# A minibinder interface on a Phytophthora AraC effector-binding domain

The surface considered here is formed by helices, strands and loops of an AraC effector-binding domain-containing protein from Phytophthora, and it mixes nonpolar side chains with charged ones. The sequence shown may represent a single domain of that protein.

Target sequence: MSECDAVAGAAVEAAGKPPVVKSLPEVRVVTLRAVIPNYRAQRALWDQVLAFTRSQGLAIAGPCLAIYYDQGYKEKDVDAEVCLPIAKDAKVNKDAASTSSIRDRVLSAVPRAASAVHLGSYDALNPTYTKLYEWIGKELLQPNAPVREVYLCMNPEDASEESFVTEIQQPVA

Starting minibinder, 66 residues: DIYFALLYAIMQLQANYKVTDSDYNRLKEALEKFDSGEFDIEEFKKEFRKVLEEVREREEKEKKEQ

All binding outcomes rest on computed assessments of predicted structures, so neither is measured. Each round makes one mutation in the working design, the best design up to that point.

## Binder helices 1 and 3

Round 1 introduces p.Leu52Phe in helix 3. The starting design cannot be placed reliably on the target, so Leu52 has no assignable partners. The variant's predicted binding parallels that of the working design, and the mutation is not kept. Phe52 makes no consistent target contact, which may be why the ring adds nothing.

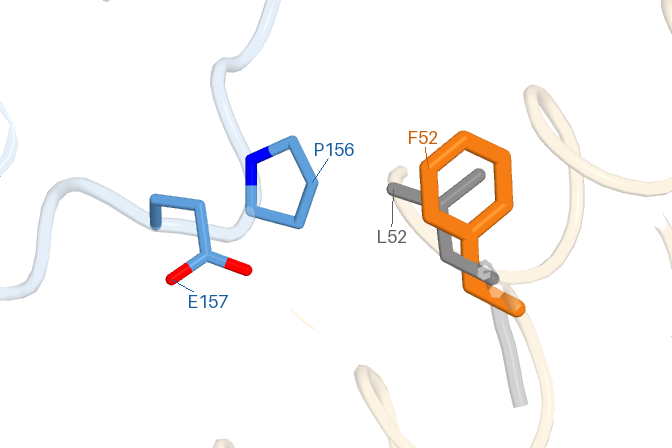
Close-up of p.Leu52Phe, with the old side chain in gray, the new one in orange, and target Pro156 and Glu157 in blue. The close-ups each come from a single predicted structure, whose polar contacts are dashed; a bond that most other predictions lack is treated as absent in the text.

Round 2 tests p.Leu7Glu in helix 1, where the leucine's contacts are likewise undefined. The variant is predicted to bind the target worse. Its placement remains uncertain, so contacts cannot explain the loss, although a charge is generally costly in a nonpolar setting.

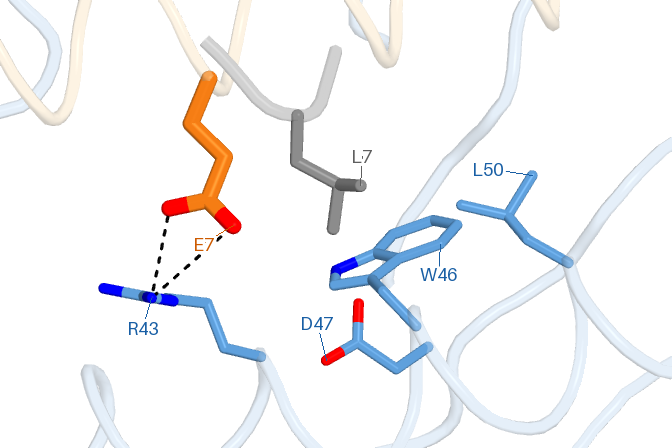
Close-up of p.Leu7Glu with target Arg43, Trp46, Asp47 and Leu50.

Round 3 applies p.Phe4Leu, also in helix 1, to a residue with no established partners. The mutation makes predicted binding far stronger and enters the working design. The binder now adopts a well-defined position, with Leu4 against target Gln42 and Arg43. A smaller, more flexible side chain probably lets the helix settle where the ring does not fit.

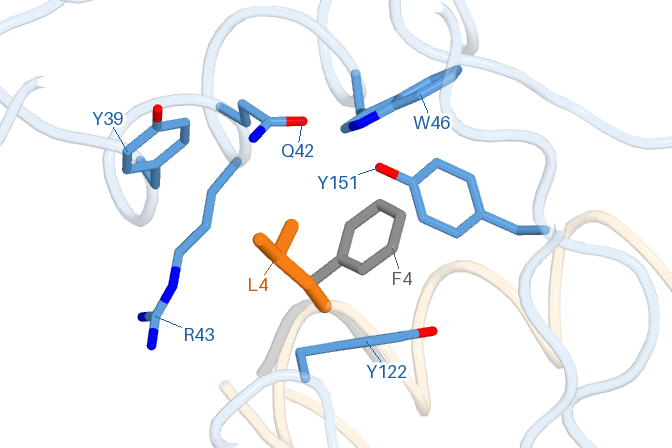
Close-up of p.Phe4Leu with target Tyr39, Gln42, Arg43 and Trp46.

Round 4 makes p.Phe48Ser in helix 3, where the phenylalanine rests on target Pro156. With this mutation, modelled binding comes out weaker than for the working design. Ser48 still meets Pro156 and binder Lys45 gains contact with target Glu157, but binder Gln12 loses its hydrogen bond to the target Met154 backbone. Serine probably supplies too little nonpolar bulk here.

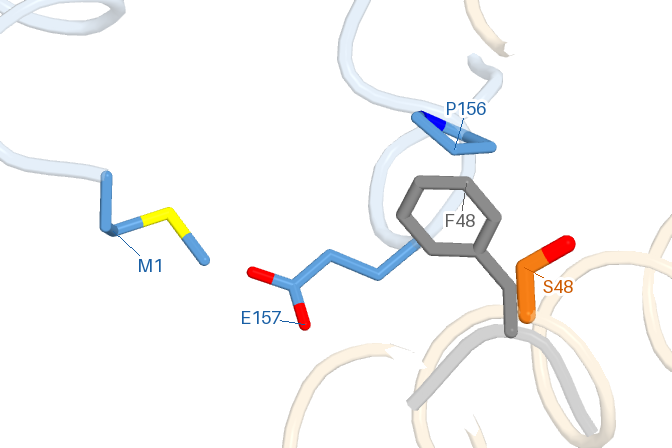
Close-up of p.Phe48Ser with target Met1, Pro156 and Glu157.

Round 5 examines p.Gln14Trp in helix 1. The glutamine hydrogen-bonds to target Arg54 and touches Ile60. The variant's predicted binding matches that of the working design, which keeps Gln14. Trp14 lies against target Leu50, Thr53, Arg54 and Ile60, and this wider packing may offset the lost hydrogen bond.

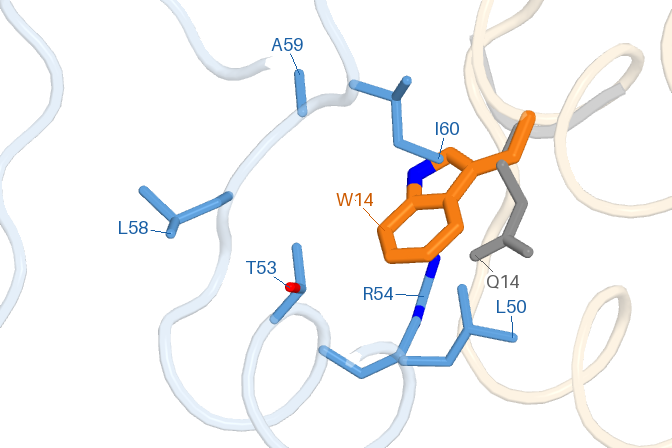
Close-up of p.Gln14Trp with target Leu50, Thr53, Arg54 and Ile60.

## Around target Tyr122, Arg43 and the Pro156 loop

Round 6 introduces p.Ala5Pro early in helix 1, where the alanine contacts target Tyr122 and Phe164. The variant is predicted to bind better and becomes the working design. Pro5 keeps both partners, while binder Leu6 reaches target Pro156, binder Tyr8 hydrogen-bonds to target Trp46, and binder Met11 meets target Ile60. Proline is well tolerated in a helix's first turn and packs well against aromatic rings, so it may improve the seating of the whole helix.

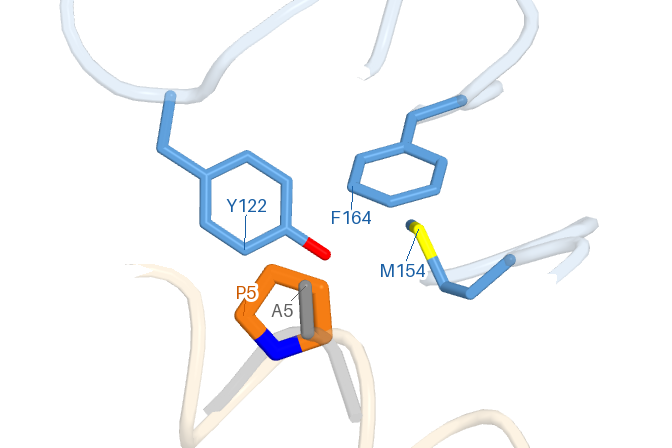
Close-up of p.Ala5Pro with target Tyr122, Met154 and Phe164.

Round 7 tests p.Asp35His in helix 2, where the aspartate forms a salt bridge with target Arg43. The mutation makes computed binding weaker. His35 touches and hydrogen-bonds to Arg43, which also gains a hydrogen bond with binder Tyr3 and a salt bridge with binder Glu32, while binder Leu6 leaves target Pro156. The new interactions apparently cannot replace a negative charge at position 35.

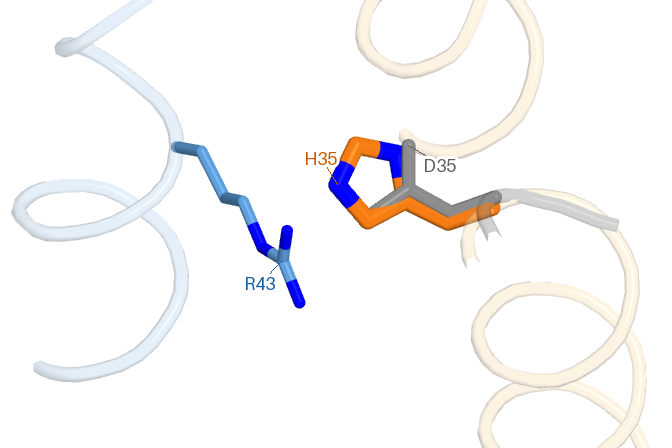
Close-up of p.Asp35His with target Arg43.

Round 8 applies p.Ala9Leu to a helix 1 residue that sits against target Met154 and Pro156. Predicted binding comes out weaker than for the working design. Leu9 additionally reaches target Ala159, but binder Leu6 and Lys45 separate from Pro156, and binder Met11 from target Ile60. The extra bulk seems to prop the binder away from the surface.

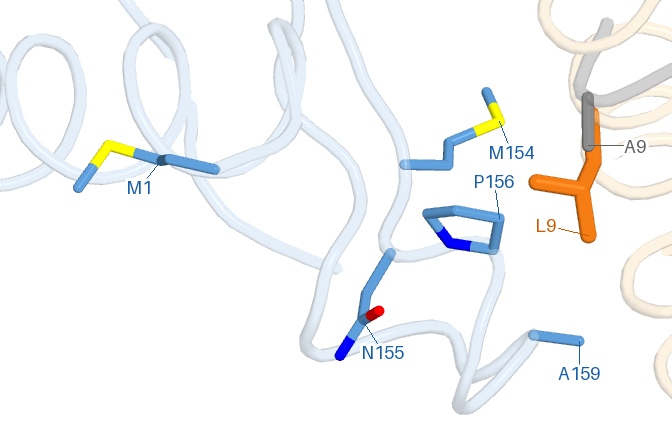
Close-up of p.Ala9Leu with target Met154, Pro156 and Ala159.

Round 9 makes p.Ile2Leu in the binder's N-terminal loop, where the isoleucine touches target Glu161. The variant's modelled binding parallels that of the working design, and Ile2 stays. Leu2 keeps the same partner, suggesting that either isomer serves, although binder Tyr8 loses its hydrogen bond to target Trp46.

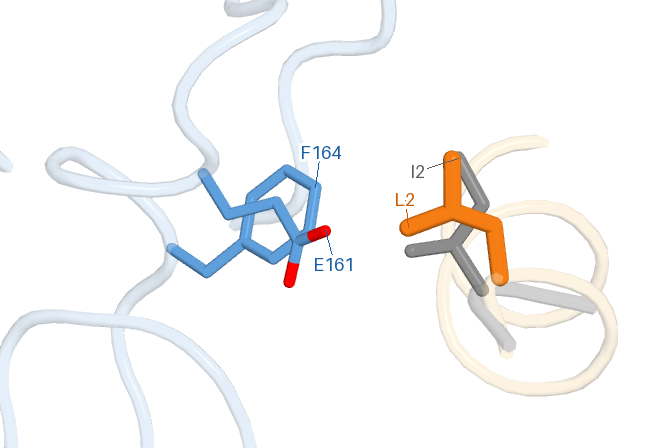
Close-up of p.Ile2Leu with target Glu161 and Phe164.

Round 10 examines p.Pro5Gln, replacing the proline that lies on target Tyr122 and Phe164. The variant is expected to bind worse. Gln5 retains both partners, binder Gln12 gains a hydrogen bond to the target Leu152 backbone, and binder Glu32 moves away from the like charge of target Asp47. However, binder Leu6 and Met11 lose the contacts that arrived with proline, supporting the idea that its rigid ring positions the helix.

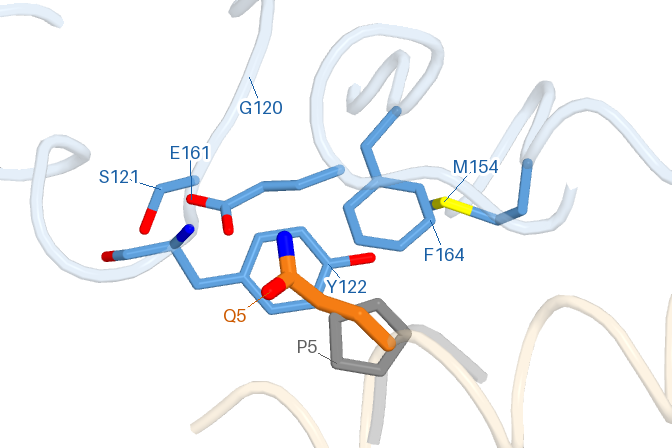
Close-up of p.Pro5Gln with target Tyr122, Met154, Glu161 and Phe164.

## The ends of helix 1 and the flanking contacts

Round 11 introduces p.Ala15Tyr late in helix 1, where the alanine touches target Ile60. The mutation leaves predicted binding essentially unchanged and is not kept. Tyr15 extends over target Ile60, Ala61, Gly62 and Pro63, and binder Tyr8 switches its hydrogen bond from target Trp46 to Gln42. Binder Met11 and Gln12 lose contact with target Ile60 and Cys153, respectively, so gains and losses may cancel.

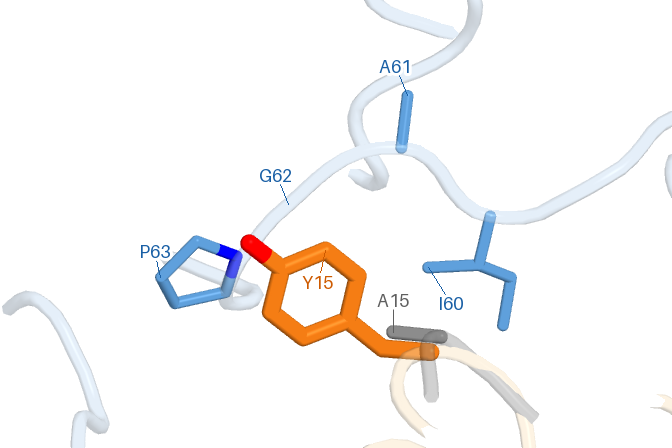
Close-up of p.Ala15Tyr with target Ile60, Ala61, Gly62 and Pro63.

Round 12 tests p.Leu4Val at the leucine that contacts target Gln42 and Arg43. With valine, computed binding comes out far weaker than for the working design. Val4 keeps Arg43 but loses Gln42, while binder Gln12 gains a hydrogen bond to the target Leu152 backbone. Together with round 3, this suggests a tight requirement for shape, with valine too short and phenylalanine too bulky.

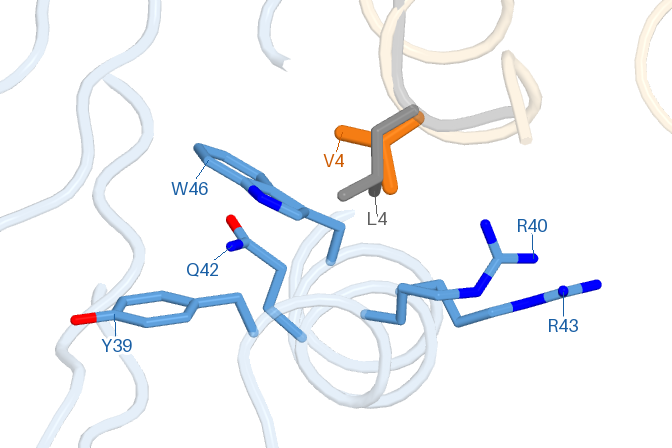
Close-up of p.Leu4Val with target Tyr39, Gln42, Arg43 and Trp46.

Round 13 applies p.Phe48Val to the helix 3 ring that covers target Pro156. In predicted binding, the variant underperforms the working design by a wide margin. The binder no longer has a reliable placement, so no new contacts can be assigned. Like serine, valine removes the aromatic surface, which may support both the interface and the fold.

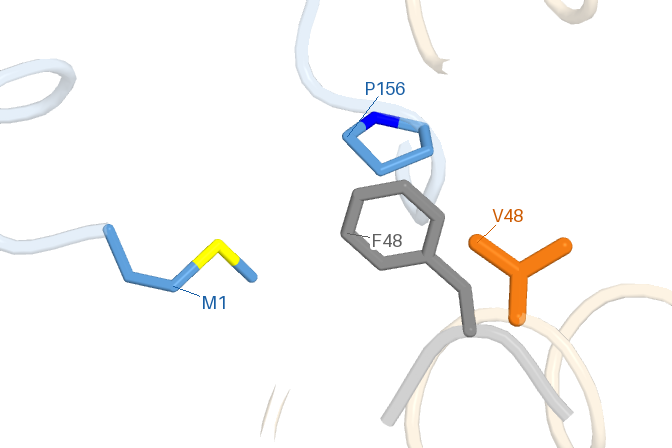
Close-up of p.Phe48Val with target Met1 and Pro156.

Round 14 makes p.Thr20Asp in the loop after helix 1, where the threonine's backbone hydrogen-bonds to target Arg54. The variant is predicted to bind about as well, and Thr20 stays. Asp20 preserves the bond, although binder Leu6 loses target Pro156. A main-chain interaction plausibly depends little on the side chain.

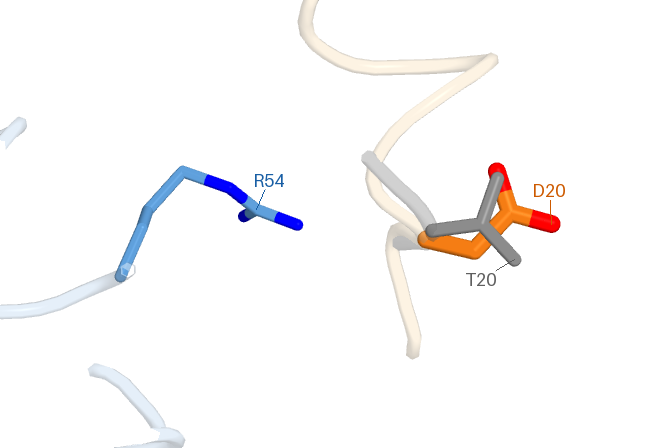
Close-up of p.Thr20Asp with target Arg54.

Round 15 examines p.Ala15Leu, again replacing the alanine beside target Ile60. The mutation makes little difference to modelled binding and is set aside. Leu15 spans target Ile60 through Pro63, while binder Ile2 parts from target Glu161. As with tyrosine, this stretch seems to accommodate bulk without rewarding it.

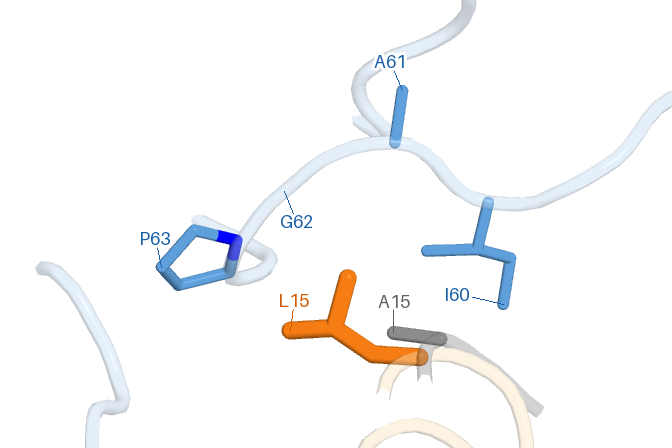
Close-up of p.Ala15Leu with target Ile60, Ala61, Gly62 and Pro63.

## The central turns of helix 1

Round 16 introduces p.Ala9Tyr where the alanine meets target Met154 and Pro156. Predicted binding comes out weaker than for the working design. Tyr9 adds target Ala159 and Phe164 and hydrogen-bonds to the Asp158 backbone. Binder Ile2 also reaches Phe164, and binder Tyr3 hydrogen-bonds to target Arg43. Yet binder Leu6 and Lys45 lose Pro156 and binder Tyr8 loses Met154, so tyrosine, like leucine, appears to displace its neighbours.

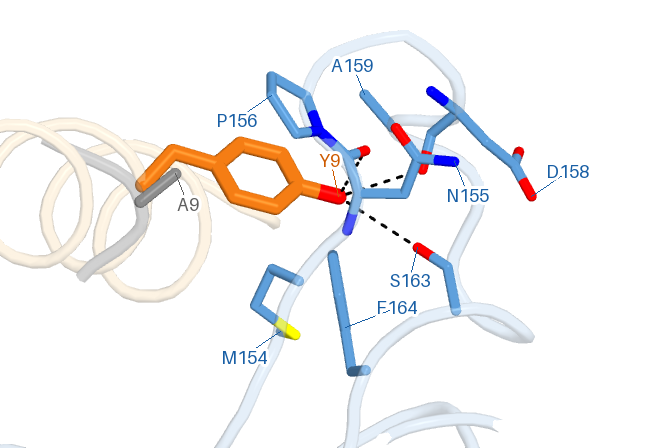
Close-up of p.Ala9Tyr with target Met154, Pro156, Asp158, Ala159 and Phe164.

Round 17 tests p.Leu13Val at a residue that only grazes target Met1. The variant's computed binding parallels that of the working design, which keeps Leu13. Val13 has no persistent target partner, and binder Leu6 slips off target Pro156. Position 13 probably contributes little to the interface.

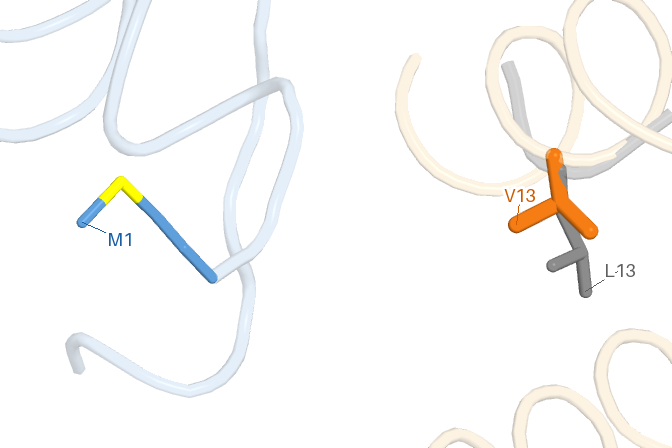
Close-up of p.Leu13Val with target Met1.

Round 18 applies p.Met11Ile to a residue lying among target Trp46, Leu50, Ile60 and Cys64. The variant is predicted to bind better and becomes the working design. Ile11 retains those partners and adds target Leu84. Its branched side chain may fill this hydrophobic pocket more closely, with less flexibility to lose than methionine.

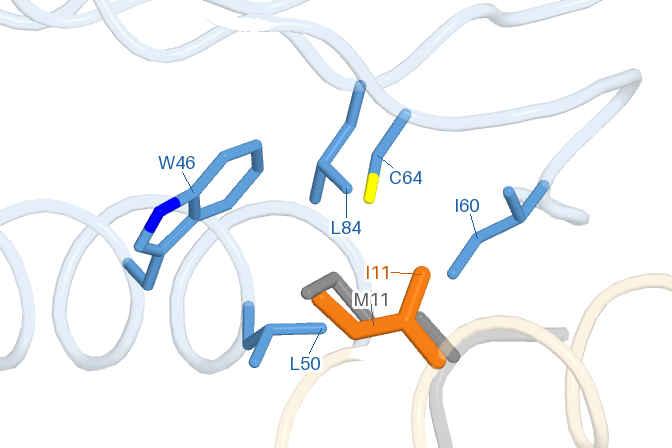
Close-up of p.Met11Ile with target Trp46, Leu50, Ile60, Cys64 and Leu84.

Round 19 makes p.Gln14Asn, shortening the side chain that hydrogen-bonds to target Arg54 and touches Ile60. The mutation makes predicted binding weaker. Asn14 keeps the hydrogen bond, but both it and binder Ile11 lose Ile60, and binder Lys45 loses target Ala159. Since glutamine and tryptophan both touch Ile60, reach may matter more here than the hydrogen bond alone.

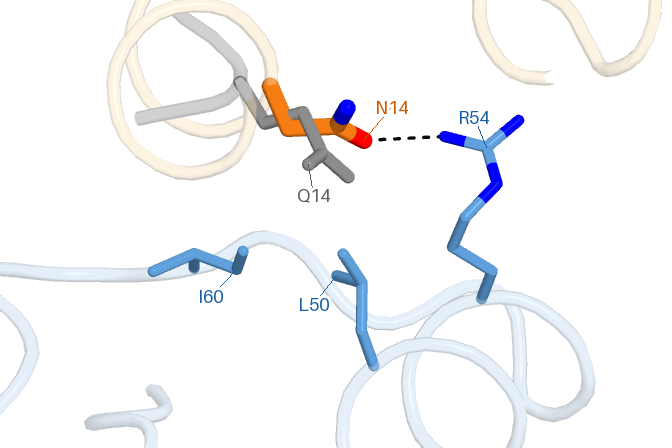
Close-up of p.Gln14Asn with target Leu50, Arg54 and Ile60.

## The assembled interface

The best design overall carries p.Phe4Leu, p.Ala5Pro and p.Met11Ile. It is predicted to bind far better than the starting design, and its interface is modelled with confidence.

Final sequence: DIYLPLLYAIIQLQANYKVTDSDYNRLKEALEKFDSGEFDIEEFKKEFRKVLEEVREREEKEKKEQ

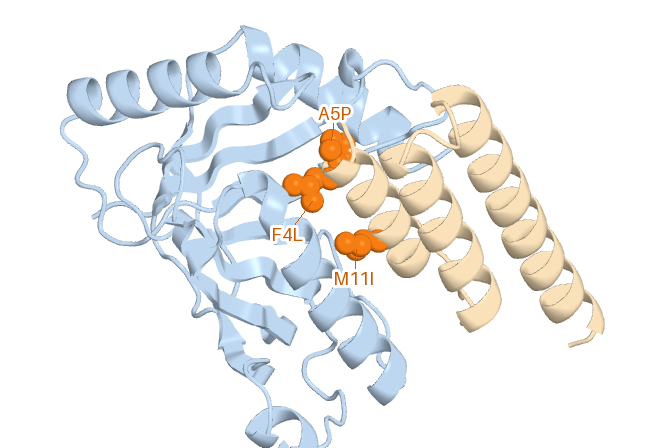
The whole final complex, with the target in pale blue, the binder in pale orange, and the side chains that differ from the start as orange spheres.

The predictions favor a binder whose first helix presents a closely fitted, largely nonpolar face. They prefer leucine at position 4 against target Gln42 and Arg43, proline at 5 against Tyr122 and Phe164, a small residue at 9 beside Met154 and Pro156, and isoleucine at 11 in the pocket that includes Leu84. Binder Leu7 rests on target Trp46, and binder Tyr8, which is never varied, combines broad packing with hydrogen bonds to target Gln42 and Trp46.

Around this face, the predictions favor a side chain at binder position 14 long enough to reach target Ile60, an acidic residue at 35 facing target Arg40 and Arg43, and an aromatic ring at 48 over target Pro156. Binder Asp1, Asp21, Lys28 and Arg49 form modelled salt bridges with target Arg40, Arg54, Asp47 and Glu157, respectively, although their contributions are untested.

The substitutions tried at binder positions 2, 13, 15, 20 and 52 make little predicted difference. The predictions argue against phenylalanine or valine at 4, glutamine at 5, a negative charge at 7, bulk at 9, shortening at 14, loss of the acid at 35 and small residues at 48.